# Nanobody design against a MoaF-like protein

The target is a MoaF-like domain-containing protein from Burkholderiales.

Target sequence: MRADQSISNATQYPIGLAFDVTFKEFSVRLTVLASDRLRFDIAEGPFAKTEEVIVAVSLIRPGVFLVSWVEHSGATVVHVEDFSKGTLYSHATLPGGTFLRMEGAINLVN

Starting nanobody, numbered sequentially along the chain: QVQLVESGGGSVQAGGSLRLSCAASGSISSFRLLAWFRQAPGKGREGVAVIDGIKMYADAVKGRFTISQDNAKNTLYLQMNSLKPEDTAMYYCAAVTSTTLDTSKGFTGALQYWGQGTQVTVSS

A model of the two together, with the target as the first chain:
Amino acid sequence: MRADQSISNATQYPIGLAFDVTFKEFSVRLTVLASDRLRFDIAEGPFAKTEEVIVAVSLIRPGVFLVSWVEHSGATVVHVEDFSKGTLYSHATLPGGTFLRMEGAINLVN
Amino acid sequence: QVQLVESGGGSVQAGGSLRLSCAASGSISSFRLLAWFRQAPGKGREGVAVIDGIKMYADAVKGRFTISQDNAKNTLYLQMNSLKPEDTAMYYCAAVTSTTLDTSKGFTGALQYWGQGTQVTVSS
Repeated sequence: MRADQSISNATQYPIGLAFDVTFKEFSVRLTVLASDRLRFDIAEGPFAKTEEVIVAVSLIRPGVFLVSWVEHSGATVVHVEDFSKGTLYSHATLPGGTFLRMEGAINLVN
Repeated sequence: QVQLVESGGGSVQAGGSLRLSCAASGSISSFRLLAWFRQAPGKGREGVAVIDGIKMYADAVKGRFTISQDNAKNTLYLQMNSLKPEDTAMYYCAAVTSTTLDTSKGFTGALQYWGQGTQVTVSS
């Protein structure tokens, strides 16, 4: 990424990037494995797990991505990942139908 | 209107088992999400198990604790096996009837109904 466009202004979902999202009561590590693959790691709380997911990614504007997936459990997740502001919005539906809305801070891992 | 009352706490030696119960005054089948939390002395309240279509557990209790519900008895349960001293805490049941939770300020703060808690003490 040294010669590359900064993540705050990126126009492609940055393969190889790892970042943490800090929500109020837990954090998630997200790793971009490929243009259509992401791994998430939740270490604590009742939602703790690690899973690789196939994602749909849309560029909203430079540095801002819409990312969505379905988990093995049947949970669905939609993110707005705003690297320009360092904010992530996560909307998740649990397998029983409860809809969660979360907002967190993005911290790059390096 | 809805009340939750925990019972079944107590003292046991490490390796023992306890079954916590959470009795609901209304129909437990109307809740969208049911959960057990715990709070150890000097620590924040933490989620232990959640049921919402599937059962979800914190890593510290996975394989040892089981959340379940009995709609006919209007009761949520937490079966706790292979107890350890670090499981010592006040245990709370919690629930929501809403289909949407704004958890941007914390999952704990978005839960609508709470019991008063039951103490579990595990001695070595």

Every structure and binding outcome here is predicted rather than measured.

## Contacts in CDR2 and CDR3

The first mutant is I54V+D59Q. In the binder's CDR2, Ile54 rests against target Pro95, while Asp59 grazes target Ala43, Gly45 and Ala48. Predicted binding after these edits is about unchanged. Both new residues keep the old contacts, suggesting that a slightly shorter branched side chain can still cover the proline. The starting design remains the parent, the best design so far and the basis of the next mutant.

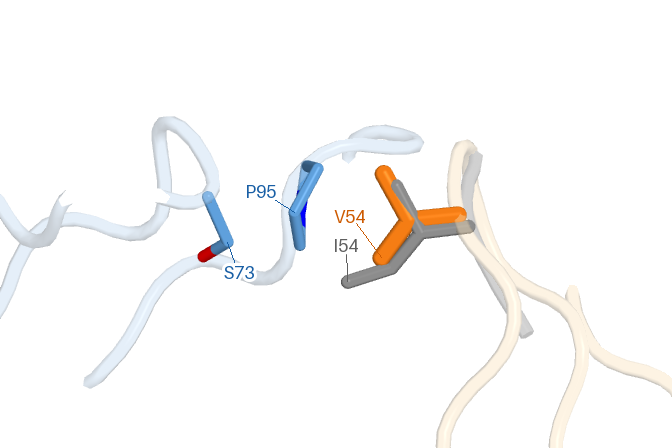
I54V beside target Ser73 and Pro95, with the old side chain gray, the new one orange and target residues blue. Only one of the repeated predictions is pictured each time, with dashes for its possible hydrogen bonds; the description keeps to bonds found in a majority of the models.

S98R+F107L alters CDR3. Binder Ser98 has no lasting target contact, while Phe107 lies against target Phe47 and hydrogen-bonds through its backbone to target Glu25. With these edits, the complex is predicted to form more readily. Leu107 keeps those contacts, Arg98 makes no steady ones, and binder Ser104 gains a hydrogen bond to the backbone of target Glu103. The loop may sit better, though neither edit can be credited alone. Both are carried forward.

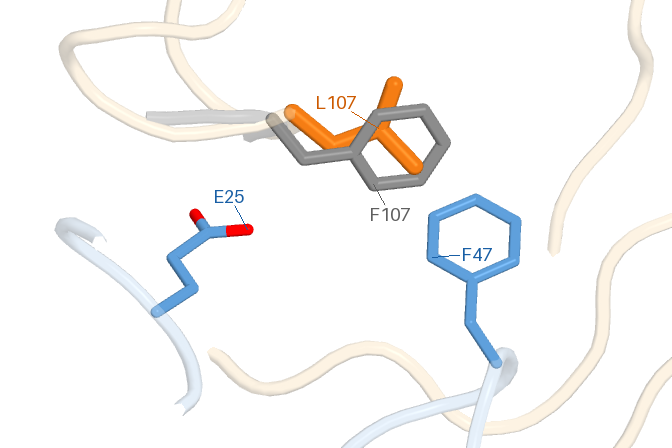
F107L beside target Glu25 and Phe47.

Next is D52L+A58M. Binder Asp52 nestles against target Leu94 and Gly96 and hydrogen-bonds to target Gly96 and Thr98; binder Ala58 touches target Gly45. Predicted affinity worsens greatly, and the parent stays. No reliable bound arrangement emerges. A leucine side chain cannot make aspartate's hydrogen bonds, and methionine may crowd the alanine's site, so either edit could be responsible.

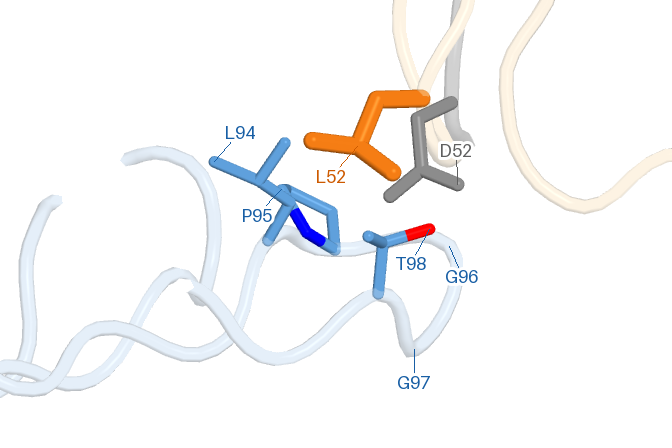
D52L laid onto the parent's pose, beside target Leu94 through Thr98.

I54Y+S104E replaces the isoleucine on target Pro95 and the serine bonded to target Glu103. For this binder, the pair is predicted to hinder binding and is dropped. Tyr54 also reaches target Ser73, and other contacts appear, including a salt bridge from binder Asp102 to target Arg101. However, Glu104 loses the serine's bond, and binder Asp52 loses its backbone pairing with target Gly96. The ring may displace CDR2, or target Glu103 may repel the new glutamate.

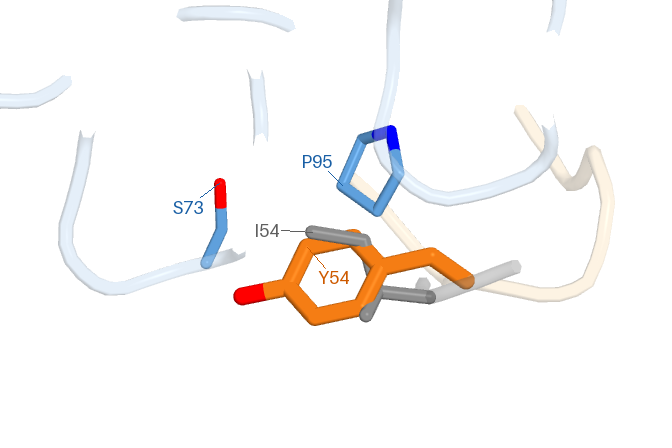
I54Y beside target Ser73 and Pro95.

## The paired strand and its surroundings

T99M+T103E changes binder threonines whose backbones pair, as in a β-sheet, with target Phe99 and Arg101 respectively. Computed binding is sharply reduced, so the parent stands. The pairing survives, Met99 touches target Gly97, and binder Glu103 reaches target Lys24, Glu25 and Met102, but binder Ser104 loses its hydrogen bond. These contacts hardly explain so large a drop; threonine's preference for an extended backbone may matter.

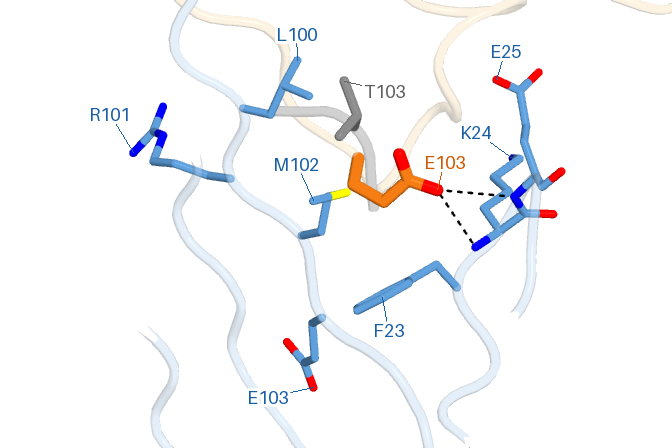
T103E among target Phe23 through Glu25 and Leu100 through Glu103.

In M56V+D102E, binder Met56 starts against target Phe47, and Asp102 only brushes target Arg101. The complex is expected to form far less readily, and neither edit is kept. The mutant cannot be placed on the target with confidence. Valine may be too short to reach the aromatic ring, although the longer acid at 102 could also contribute.

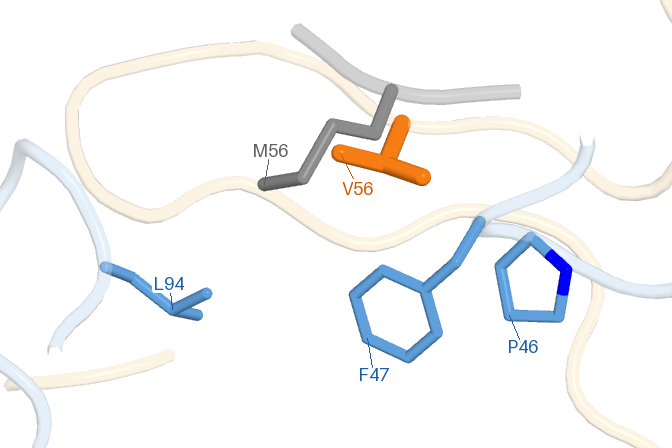
M56V beside target Pro46, Phe47 and Leu94.

K105S+L107F removes a lysine that skims target Lys24 and restores the original phenylalanine against target Phe47. Predicted affinity is maintained, and the parent stays. The contacts are also unchanged. Either hydrophobic residue seems acceptable at binder position 107, which cautions against attributing the earlier gain to leucine alone.

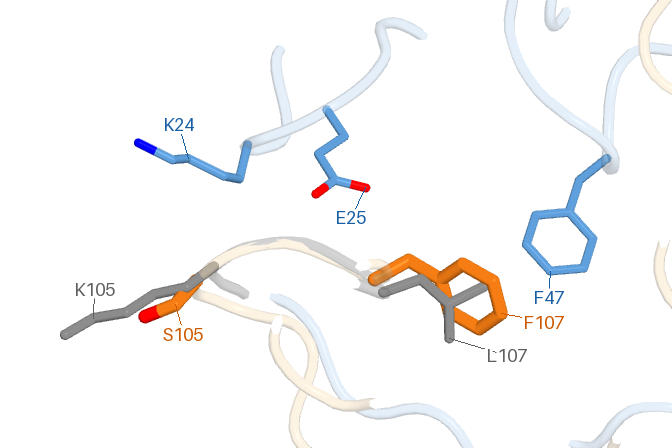
L107F and K105S beside target Lys24, Glu25 and Phe47.

## Around the target's Pro95 loop

R32I+I54M edits CDR1, where Arg32 lightly touches target Gly96, Gly97 and Thr98, along with the isoleucine on target Pro95. The pair strongly hinders modelled binding and is discarded. Ile32 settles on target Thr98, and Met54 spans target Ser73 and Pro95. Binder Asp52 and Ser104 gain bonds to the target backbone, but Thr100 leaves target Arg101. The cause is unclear, though a longer residue at 54 may again fit poorly.

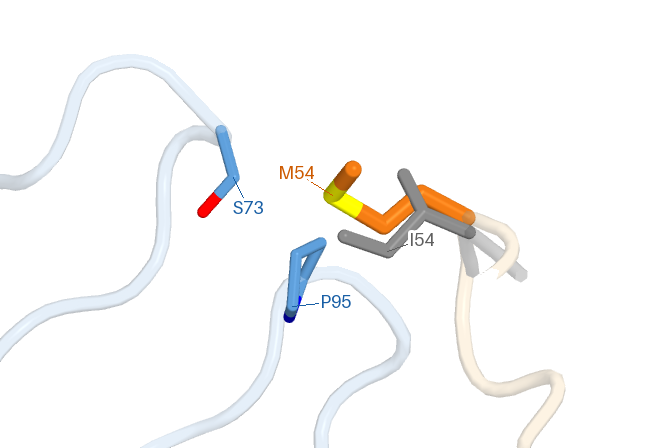
I54M beside target Ser73 and Pro95.

M56F+S104K changes the methionine on target Phe47 and the serine bonded to target Glu103. Predicted binding is essentially unchanged, so the parent is retained. Phe56 contacts target Pro46, Phe47 and Pro95, binder Val50 also reaches target Phe47, and Lys104 trades the hydrogen bond for a salt bridge with target Glu103. Both replacements look chemically compatible, but the cost of stripping water from the charges may offset any gain.

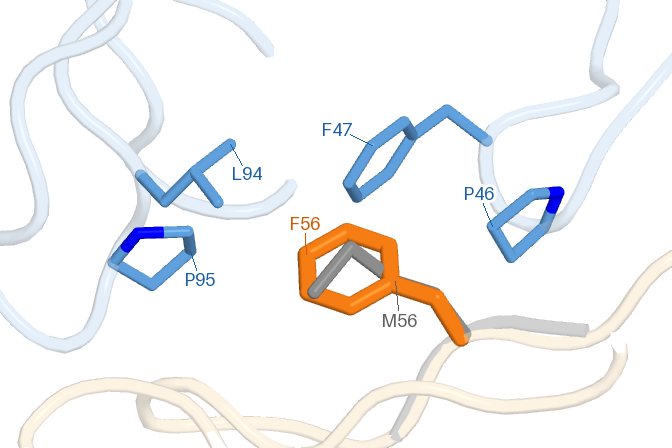
M56F among target Pro46, Phe47, Leu94 and Pro95.

G53N+G106S replaces binder glycines with only glancing contacts, Gly53 with target Pro95 and Gly96, and Gly106 with target Lys24 and Glu25. The complex is predicted to form much less readily, and the edits are dropped. No dependable pose is found. Glycine permits tight turns and close approaches, so one or both sites may lack room for a side chain.

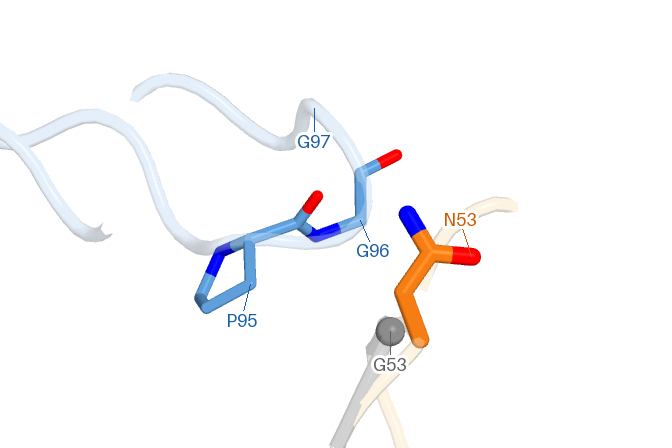
G53N laid onto the parent's pose, beside target Pro95, Gly96 and Gly97.

R32K+D102L also changes light contacts, those of binder Arg32 with target Gly96 through Thr98 and of binder Asp102 with target Arg101. Computed affinity falls steeply, leaving the parent in place. The bound position is again uncertain. Since both mutants lacking Asp102 behave this way, that aspartate may support the shape of CDR3, although neither isolates it.

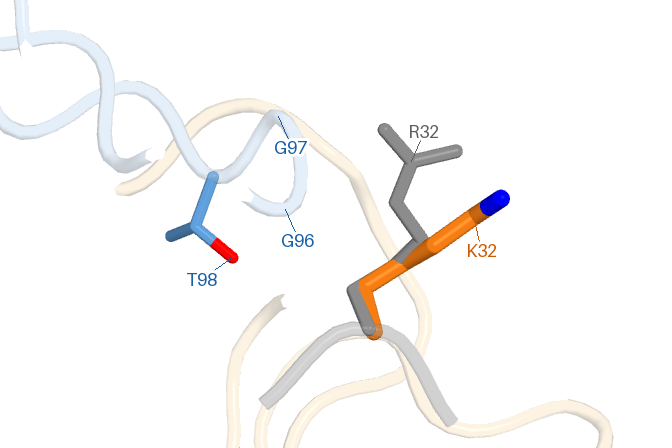
R32K beside target Gly96, Gly97 and Thr98.

L33G+I54A trims binder Leu33, which leans on target Thr98, and Ile54, which covers target Pro95. The pair is expected to hinder binding and is not kept. Gly33 scarcely reaches the threonine, Ala54 still meets the proline, and binder Met56 gains contact with target Leu94. The smaller residues probably bury less nonpolar surface, and glycine may loosen CDR1.

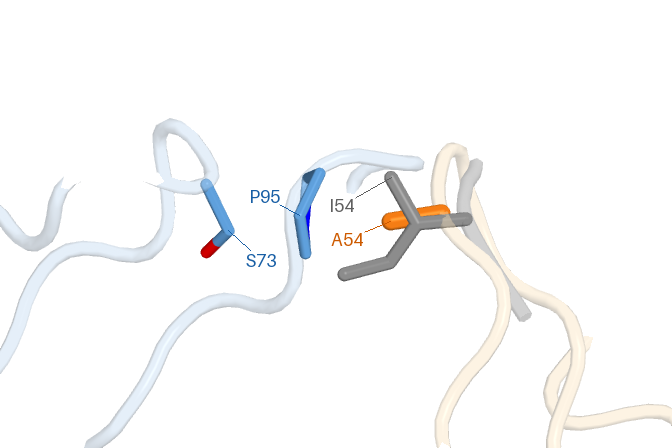
I54A beside target Ser73 and Pro95.

## CDR3 and its neighbours

In T100W+T108N, binder Thr100 starts against target Phe99 and Arg101, while Thr108 touches target Glu25 and bonds to it through backbone and side chain. Predicted affinity worsens, and the parent stays. Trp100 keeps the same partners, but Asn108 retains only the backbone bond. Losing the hydroxyl's hold on the carboxylate is a plausible cause, though tryptophan's bulk may contribute.

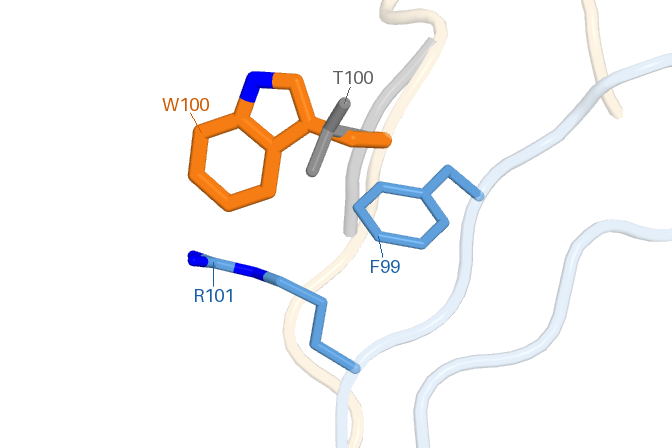
T100W beside target Phe99 and Arg101.

R32N+V96T changes the arginine grazing target Gly96 through Thr98 and a valine with no persistent target contact. The complex is predicted to form more readily, and this mutant becomes the parent. Asn32 only brushes target Thr98, and Thr96 makes no steady contact. Binder Asp52 shifts a hydrogen bond from the backbone of target Thr98 to that of Gly97. The benefit may be indirect, through how the loops settle.

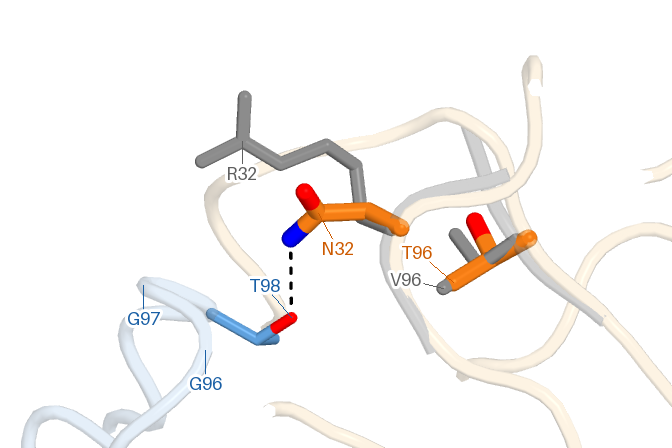
R32N and V96T, shown with target Gly96, Gly97 and Thr98.

L101W+T103Q returns to the paired strand. Binder Leu101 sits against target Thr98 and Leu100 and pairs with the backbone of target Phe99 and Arg101; binder Thr103 also pairs with that arginine. Modelled affinity worsens greatly, and both edits are dropped. Trp101 holds no stable contact, Gln103 merely skims the arginine, and binder Ser104 loses its bond. The bulky indole may force the strands apart, with the loss of threonine adding to the effect.

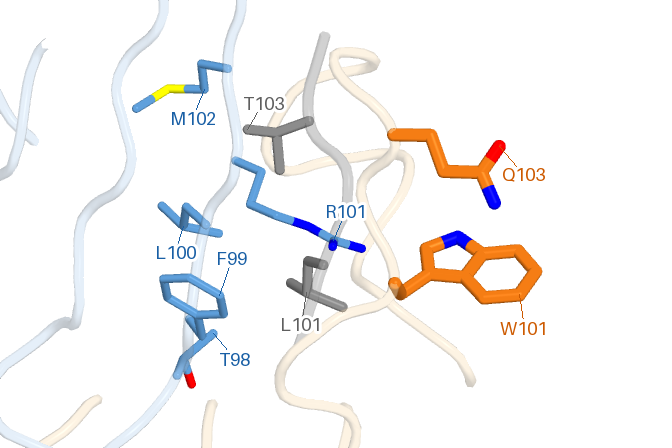
L101W and T103Q along target Thr98 through Met102.

Y57S+L101S puts serine in place of that same leucine and of binder Tyr57, whose backbone bonds to target Pro46. The pair severely hinders predicted binding, so the parent stands. Ser101 keeps the backbone pairing but loses the side-chain packing, while binder Ser57 and Ser104 lose their bonds. Backbone pairing may need a hydrophobic side chain to support it, though the loss at 57 could matter as much.

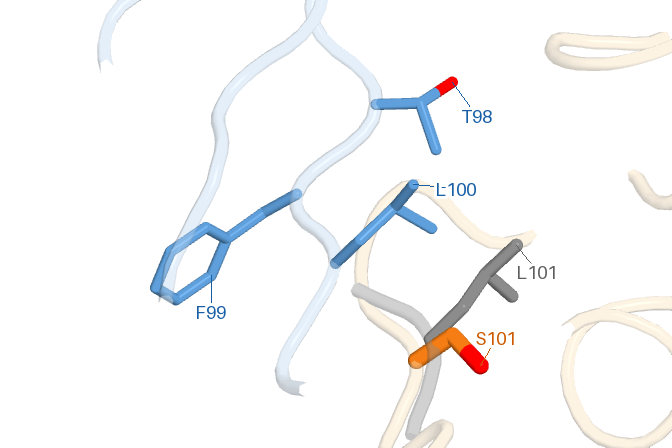
L101S beside target Thr98, Phe99 and Leu100.

T97S+G109D edits the flanks of CDR3, where neither old residue touches the target consistently. Predicted binding after these edits is improved, and both are carried forward. Binder Ser97 and Asp109 make no lasting target contact either, so the contacts do not explain the gain. An effect on loop shape or overall charge is possible.

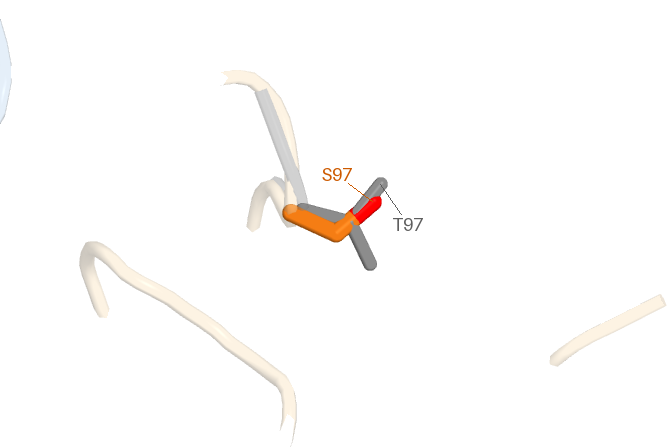
T97S, with no target residue close enough to be drawn.

N32Q+K105H changes binder Asn32 and Lys105, which brush target Thr98 and Lys24 respectively. The complex is expected to form about as readily, and the parent is kept. Gln32 hydrogen-bonds to target Gly96 and Thr98, binder Leu33 and Asp52 add contacts with that threonine, and His105 stays peripheral. The new bonds may simply replace ones made with water.

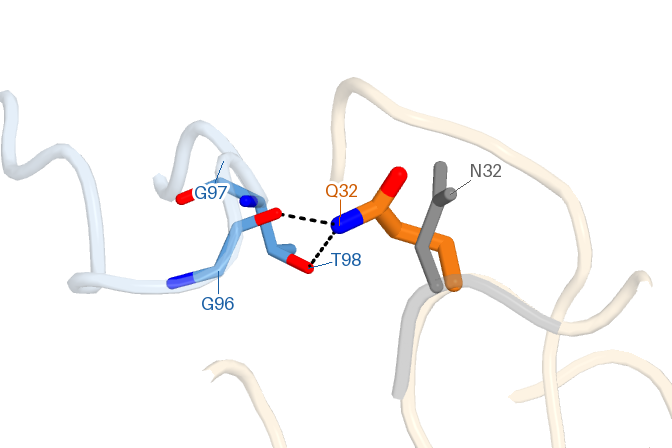
N32Q beside target Gly96, Gly97 and Thr98.

## The whole interface

The best design carries R32N+V96T+T97S+S98R+F107L+G109D. It is predicted to bind far better than the starting nanobody, with a confidently modelled interface.

Final sequence: QVQLVESGGGSVQAGGSLRLSCAASGSISSFNLLAWFRQAPGKGREGVAVIDGIKMYADAVKGRFTISQDNAKNTLYLQMNSLKPEDTAMYYCAATSRTTLDTSKGLTDALQYWGQGTQVTVSS

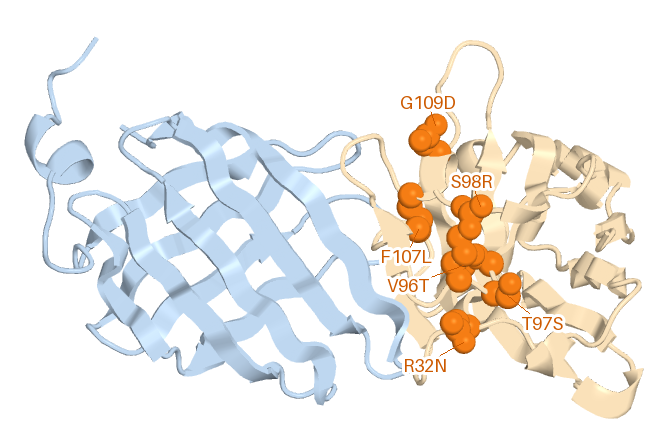
The final complex, with the target pale blue, the binder pale orange and side chains that differ from the start as orange spheres.

The predictions favor a CDR3 that pairs with the target strand at Phe99 and Arg101, using binder Thr99, a medium-sized hydrophobic Leu101 and Thr103, with Thr100 packed alongside. Binder Ser104 bonds to target Glu103, and lysine appears tolerable in its place. Leucine or phenylalanine at binder position 107 covers target Phe47, while the hydroxyl of binder Thr108 suits target Glu25.

In CDR2, they favor Asp52 for hydrogen bonds to target Gly96 through Thr98, isoleucine or valine at 54 against target Pro95, and methionine or phenylalanine at 56 against target Phe47. Binder Val50, Tyr57 and Ala58 meet the target loop at Gly45 and Pro46. In CDR1, a neutral amide suits position 32.

Because the edits come in pairs, single-position lessons remain inferences. The predictions argue against replacing the binder's strand-pairing residues, Asp52, Asp102 or the glycines at 53 and 106, and against large size changes at 54. Extra contacts alone are a poor guide: the predicted gains come with mostly peripheral edits that leave the central pairing and packing intact.